# Minibinder mutations against the flagellar protein FliS

Target, FliS from a Planctomycetales bacterium: MVEAYSTQEANSWTRIEMLIELYDATIAALEDARDAQRENRESDLYSHLLRGNRLMFGIIAGINRDVSEIGGDIERLCLFVVSCIRERNLDPAIKVLQTLRDGFEGIREQAIELERQGEVPDLSTDTSLISVA

Starting minibinder, 94 residues: MEERDDLLRDLLGFLLGMLFGPIFGGKPPPYYELFERNPSLRRRYAALDEANARLIEEAEAIVERADDPSPDLKRNLRFMKEIREALEAIEAAE

Here is the predicted structure of the unmutated complex.
Amino acid sequence: MVEAYSTQEANSWTRIEMLIELYDATIAALEDARDAQRENRESDLYSHLLRGNRLMFGIIAGINRDVSEIGGDIERLCLFVVSCIRERNLDPAIKVLQTLRDGFEGIREQAIELERQGEVPDLSTDTSLISVA
Amino acid sequence: MEERDDLLRDLLGFLLGMLFGPIFGGKPPPYYELFERNPSLRRRYAALDEANARLIEEAEAIVERADDPSPDLKRNLRFMKEIREALEAIEAAE
Repeated sequence: MVEAYSTQEANSWTRIEMLIELYDATIAALEDARDAQRENRESDLYSHLLRGNRLMFGIIAGINRDVSEIGGDIERLCLFVVSCIRERNLDPAIKVLQTLRDGFEGIREQAIELERQGEVPDLSTDTSLISVA
Repeated sequence: MEERDDLLRDLLGFLLGMLFGPIFGGKPPPYYELFERNPSLRRRYAALDEANARLIEEAEAIVERADDPSPDLKRNLRFMKEIREALEAIEAAE
């Protein structure tokens, strides 16, 4: 059995791990939608499309475009996914999300290590609300 | 720095609620409070909601014409409409 993180070790609240989980949940929703679409299960299709859209709202909301051009590129890809969901073009949407997810997975352990060591900049995912100061 | 911590915890709590709420019986995110504290986030959600208005309308039509609409469809439709209701409530309070 793989030893799981404990809440006392603070590793259960890493930003990269939450982001990867969000991408995984979205991919699963769109894969379920694709299955429902192929099987003509209309009610299930729309349930999964709506869930996928809600999750995409969360992903897009978490992107900080102001820190790097990479954030802007990721946002454009996520907006493409939303457009694909609207058009029921689910294969390209899933592929884009898998590509992004794999990219985050590739840096996962480095990102966890930086957060554990306190090397992460102060609230690097924070938004312009902090600029109120 | 504490204001950044509070905002980050609210955003992560919101994301965790979205991700794990249906699985672990969590309560709906408090969109009104989130949008009230986060005008930039509110604007991004409003644009996304507008872009997906047709999908919501189509889902509503399916629920109305179904003899026994899926509980999952009704729940996911409700989640999307809660976002819209929070956006409208803030606009009305302006």

The site was a largely helical face of FliS, where Tyr46, Leu50, Phe57, Ile60 and Ala61 formed a hydrophobic strip among polar and charged residues. The starting binder lay against it mainly through helices 3 and 4.

None of these binders was made or assayed, so every structure and binding effect is a prediction. Each mutant was compared with the parent, the best design up to that point.

## 1. N52L

Binder Asn52, in helix 3, hydrogen-bonded to target Asn53. Leucine in its place gave a large predicted loss, with no reliable bound structure. Though similar in size, leucine cannot hydrogen-bond through its side chain and probably left the target's amide without a partner.

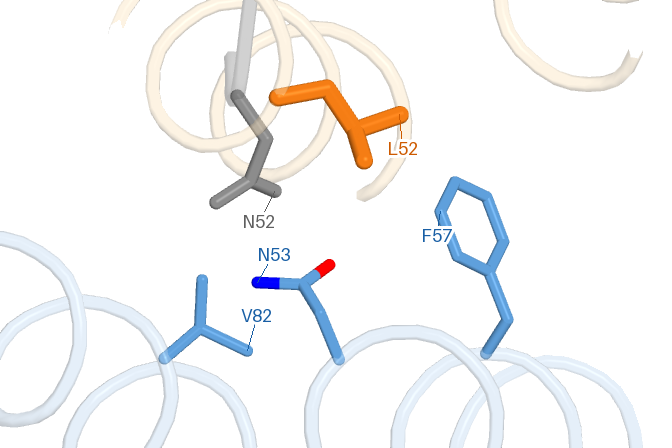
N52L near target Asn53, Phe57 and Val82, with the old side chain gray, the new one orange and target residues blue. Only one of the repeated predictions is pictured each time, with dashes for its possible hydrogen bonds; the discussion ignores those that don't recur across predictions.

## 2. Y31E

Tyr31, in binder helix 2, had no consistent contact with FliS. The glutamate mutant was expected to be a much weaker binder, and its placement was uncertain. The contacts did not explain this, though the ring may have supported the binder's own fold.

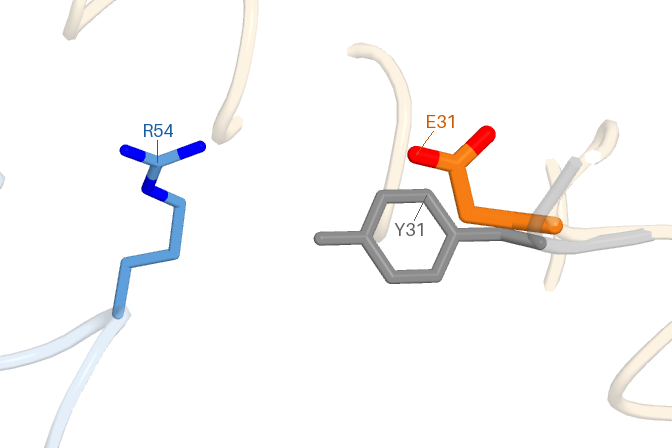
Y31E, overlaid on the parent's pose, near target Arg54.

## 3. E58I

Binder Glu58, in helix 3, rested against target Tyr46, hydrogen-bonded to it and formed a salt bridge with target Arg88. Isoleucine brought a large predicted loss. It still touched Tyr46, but the polar bonds were gone, and in the shifted pose binder Leu55 left target Leu50. Hydrophobic contact apparently could not replace the carboxylate.

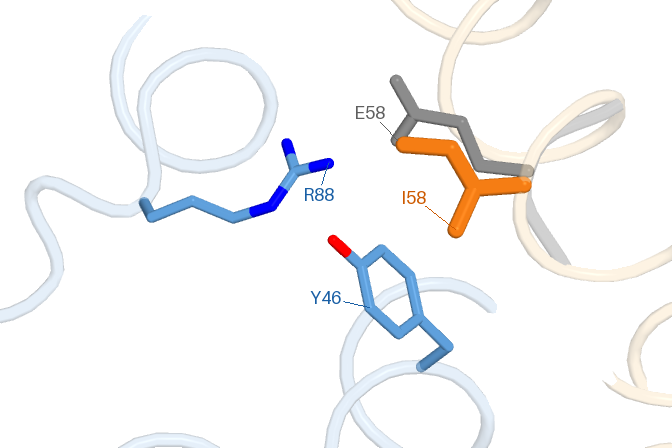
E58I beside target Tyr46 and Arg88.

## 4. Y45N

The ring of binder Tyr45, in helix 3, covered target Phe57 and Ala61. With asparagine, a far weaker binder was expected, and no dependable complex emerged. A short polar amide was probably poor cover for this hydrophobic patch.

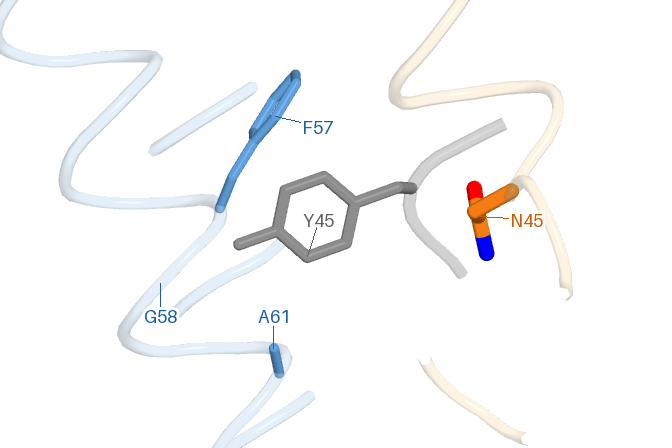
Y45N, overlaid on the parent's pose, near target Phe57, Gly58 and Ala61.

## 5. R44F

Binder Arg44, in helix 3, lay against target Ile60, hydrogen-bonded to the backbone of Ile60 and Ile63, and paired with Glu75, despite the like charge of target Arg65 nearby. Phenylalanine caused a large predicted loss. The mutant had no convincing bound position, plausibly because a phenyl ring supplies neither hydrogen-bond donors nor positive charge.

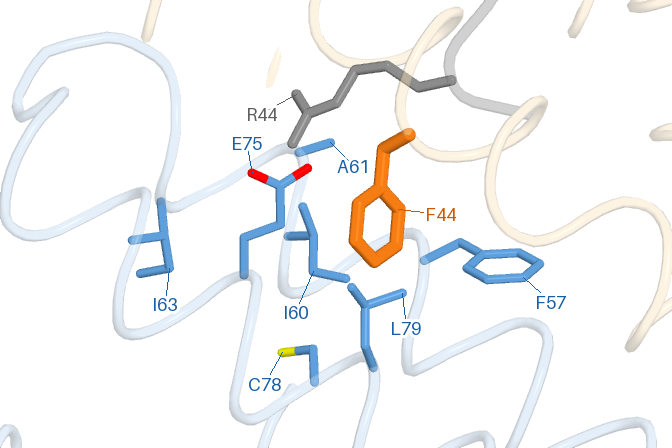
R44F among target Ile60, Ala61, Ile63 and Glu75.

## 6. A59E

Binder Ala59, in helix 3, only grazed target Tyr46 and Leu50. The predicted loss with glutamate was large, and the complex could not be modelled with confidence. A longer, charged side chain may have crowded these hydrophobic neighbors.

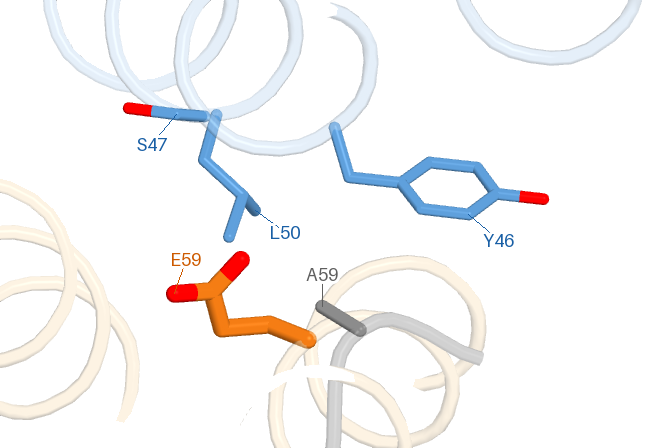
A59E beside target Tyr46, Ser47 and Leu50.

## 7. A59R

Arginine next replaced the same alanine at the edge of target Tyr46 and Leu50. This mutant was also expected to be a much weaker binder and had no reliable pose. Since opposite charges fared alike, the likely problem was bulk, or burying any charge there.

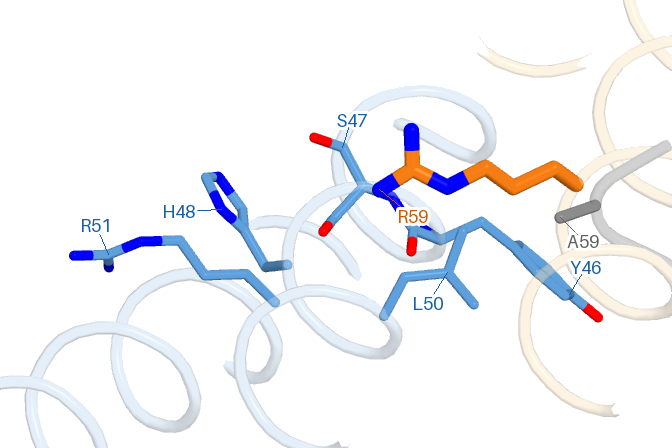
A59R, overlaid on the parent's pose, near target Tyr46, Ser47, Leu50 and Arg51.

## 8. R44L

Leucine replaced binder Arg44, which reached target Glu75 and the backbone of Ile60 and Ile63. The result was a large predicted loss. Leucine kept only the contact with Ile60, and as the binder moved, its Tyr45 left target Ala61 and its Asn76 left target Arg51. Together with R44F, this suggested that arginine's polar tip anchored this end of the helix.

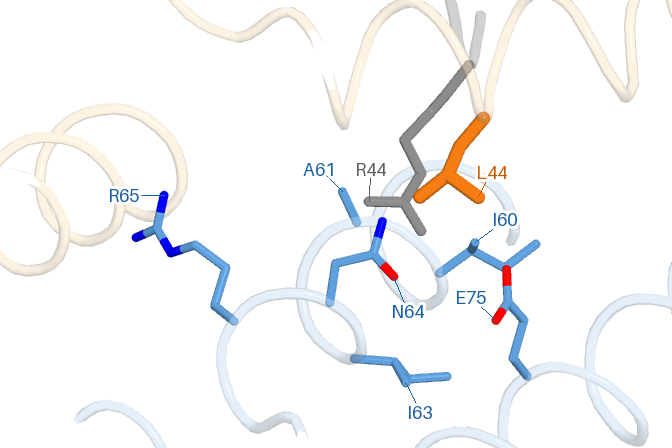
R44L among target Ile60, Ile63, Arg65 and Glu75.

## 9. L55A

Binder Leu55, in helix 3, nestled among target Tyr46, Leu49 and Leu50. Trimming it to alanine was expected to give a far weaker binder. No trustworthy complex was found, probably because a methyl group left this hydrophobic hollow unfilled.

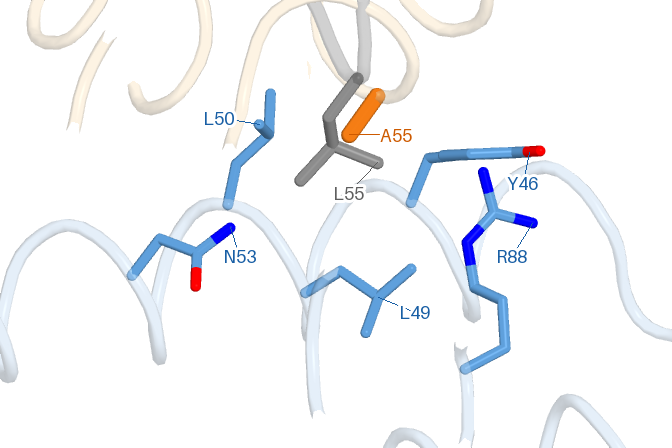
L55A facing target Tyr46, Leu49 and Leu50.

## 10. E58Y

Tyrosine replaced binder Glu58, the partner of target Tyr46 and Arg88. A large predicted loss followed, and the binding geometry was uncertain. Tyrosine can hydrogen-bond but, like isoleucine, carries no negative charge, which pointed to the salt bridge as important.

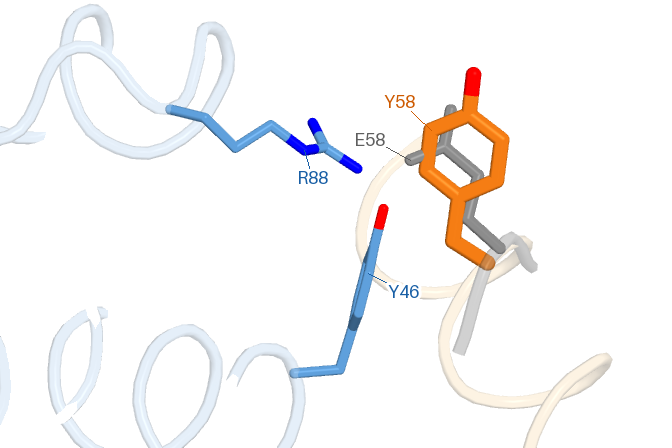
E58Y beside target Tyr46 and Arg88.

## 11. M80F

Binder Met80, in helix 4, leaned on target Arg54 and Phe57. The phenylalanine mutant was expected to be a stronger binder and became the parent. Its ring kept those contacts and also reached target Leu50 and Asn53, while a shift in pose let binder Asn76 hydrogen-bond to Arg54. The broad, rigid ring probably filled the space better than flexible methionine.

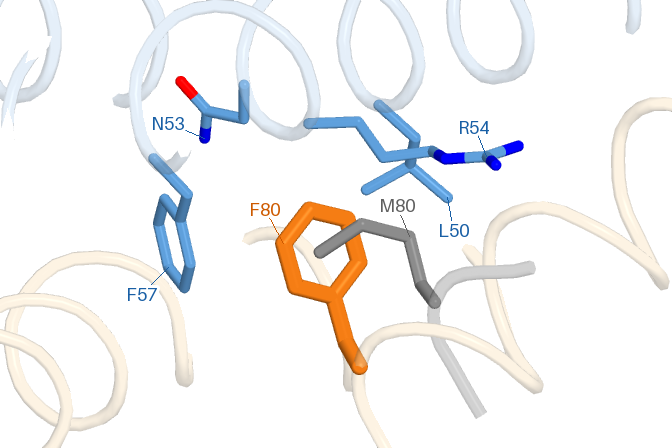
M80F among target Leu50, Asn53, Arg54 and Phe57.

## 12. Y45V

In the M80F parent, valine replaced binder Tyr45, which covered target Phe57 and Ala61. The outcome was a predicted loss, so tyrosine stayed. Valine touched Phe57 but not Ala61, and new helix 1 contacts in the shifted pose did not compensate. Like asparagine, it was probably too short to span the patch.

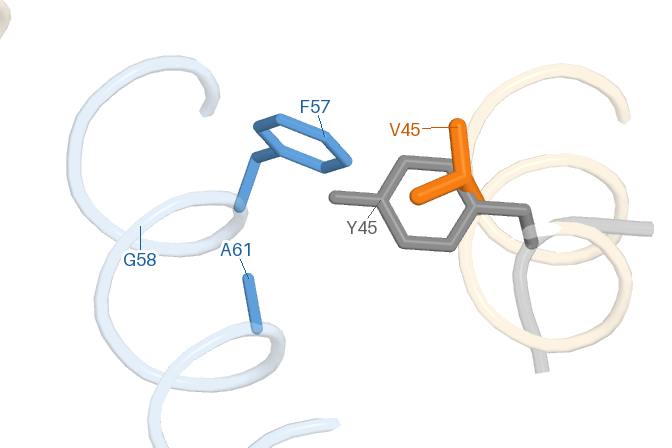
Y45V near target Phe57, Gly58 and Ala61.

## 13. D5R

Asp5, in binder helix 1, made no lasting contact with FliS. Reversing its charge left predicted binding about the same, and the mutation was not kept. Arginine found no steady partner either. The pose shifted, bringing binder Leu12, Leu15 and Phe20 onto the target while binder Ile83 left target Phe57, with no evident net benefit.

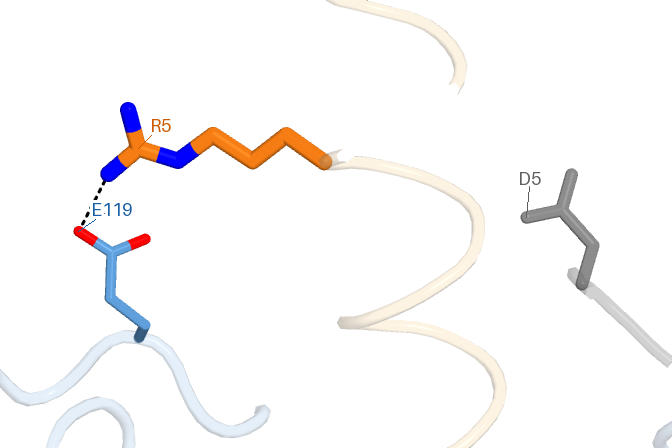
D5R near target Glu119, with the parent overlaid on the mutant's pose.

## 14. G21D

Gly21, also in binder helix 1, had no regular partner on the target. With aspartate, neither a stronger nor a weaker binder was expected, and the parent was retained. The pose moved, but the new carboxylate engaged nothing on FliS consistently, which probably explained the indifference.

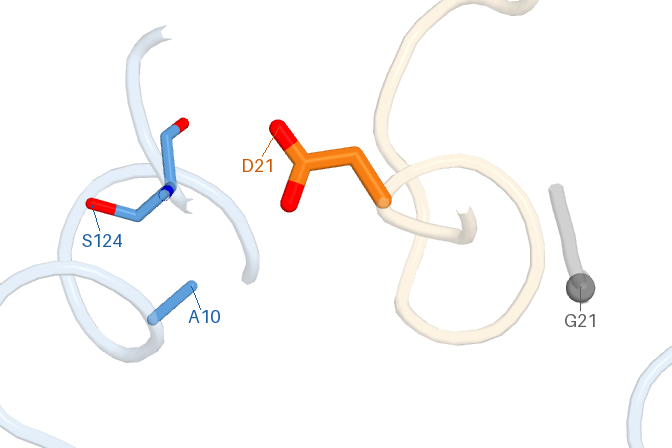
G21D near target Ala10 and Ser124, with the parent overlaid on the mutant's pose.

## 15. F20H

In the parent, Phe20 of binder helix 1 touched target Thr127. Histidine produced no clear predicted gain or loss and was not adopted. It made no steady target contact, while binder Ile23 reached target Gly58 and binder Ile83 left target Phe57. The Thr127 contact thus seemed dispensable.

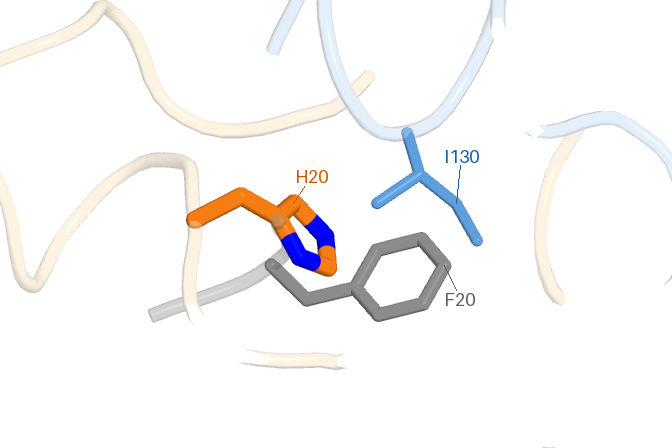
F20H near target Ile130, with the parent overlaid on the mutant's pose.

## 16. N76E

Binder Asn76, in helix 4, lay against target Leu50 and Arg51 and hydrogen-bonded to Arg54 and the backbone of Ser47. Glutamate gave a predicted gain, and this mutant became the parent. In a shifted pose, it kept the packing and lost the Ser47 bond but formed a salt bridge with Arg54. A negative charge probably suited this arginine-rich spot better than a neutral amide.

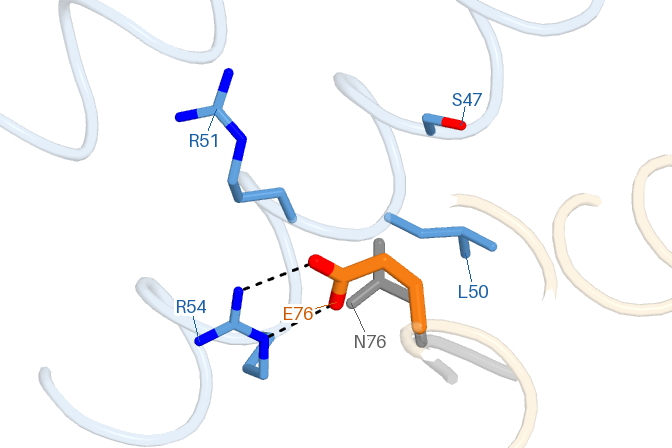
N76E among target Ser47, Leu50, Arg51 and Arg54.

## 17. P28A

Pro28 sat in a binder loop with no persistent target contact. Alanine left predicted binding essentially unchanged and was not carried forward. The pose shifted, but alanine also stayed clear of FliS, suggesting that the proline mattered little to the interface.

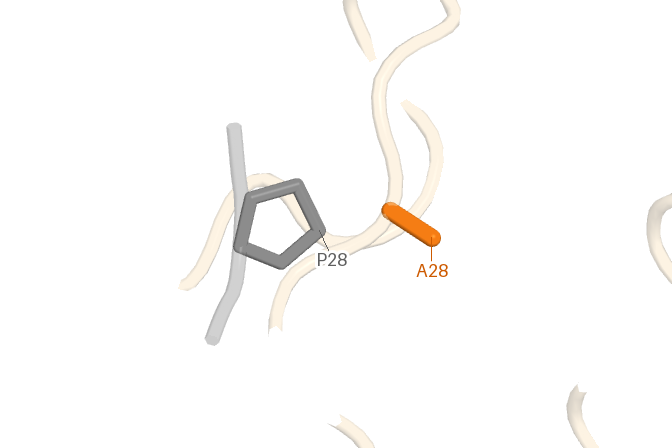
P28A, with the parent overlaid on the mutant's pose and no target residue close enough to draw.

## The best design

The best design carried M80F and N76E. It had a confidently modelled interface and was expected to be a much stronger binder than the starting design.

Final sequence: MEERDDLLRDLLGFLLGMLFGPIFGGKPPPYYELFERNPSLRRRYAALDEANARLIEEAEAIVERADDPSPDLKRELRFFKEIREALEAIEAAE

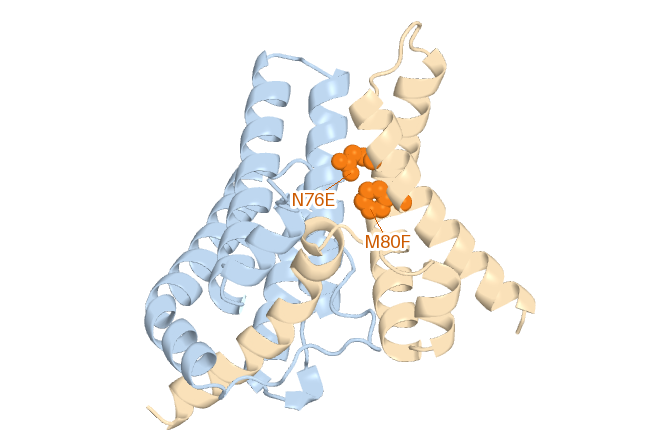
The final complex, with the target pale blue, the binder pale orange and side chains that differ from the start as orange spheres.

## What FliS wants from a binder

The predictions favored hydrophobic side chains sized to fit the central strip: leucine at binder position 55 against target Tyr46, Leu49 and Leu50, tyrosine at 45 across target Phe57 and Ala61, and phenylalanine at 80 between target Leu50 and Phe57.

They also favored matched polar partners: binder Arg44 for target Glu75 and the nearby backbone, binder Asn52 for target Asn53, binder Glu58 for target Tyr46 and Arg88, and binder Glu76 for target Arg54. Helix 1 touched FliS in the final model, including Leu19 and Ile107 of the target, but its contacts varied between models and the mutations tried there made little predicted difference.

The changes to avoid, by these predictions, were hydrophobic or aromatic replacements at 44, 52 and 58, smaller side chains at 45 and 55, long charged ones in place of Ala59, and glutamate in place of Tyr31, even though that tyrosine had no steady hold on the target.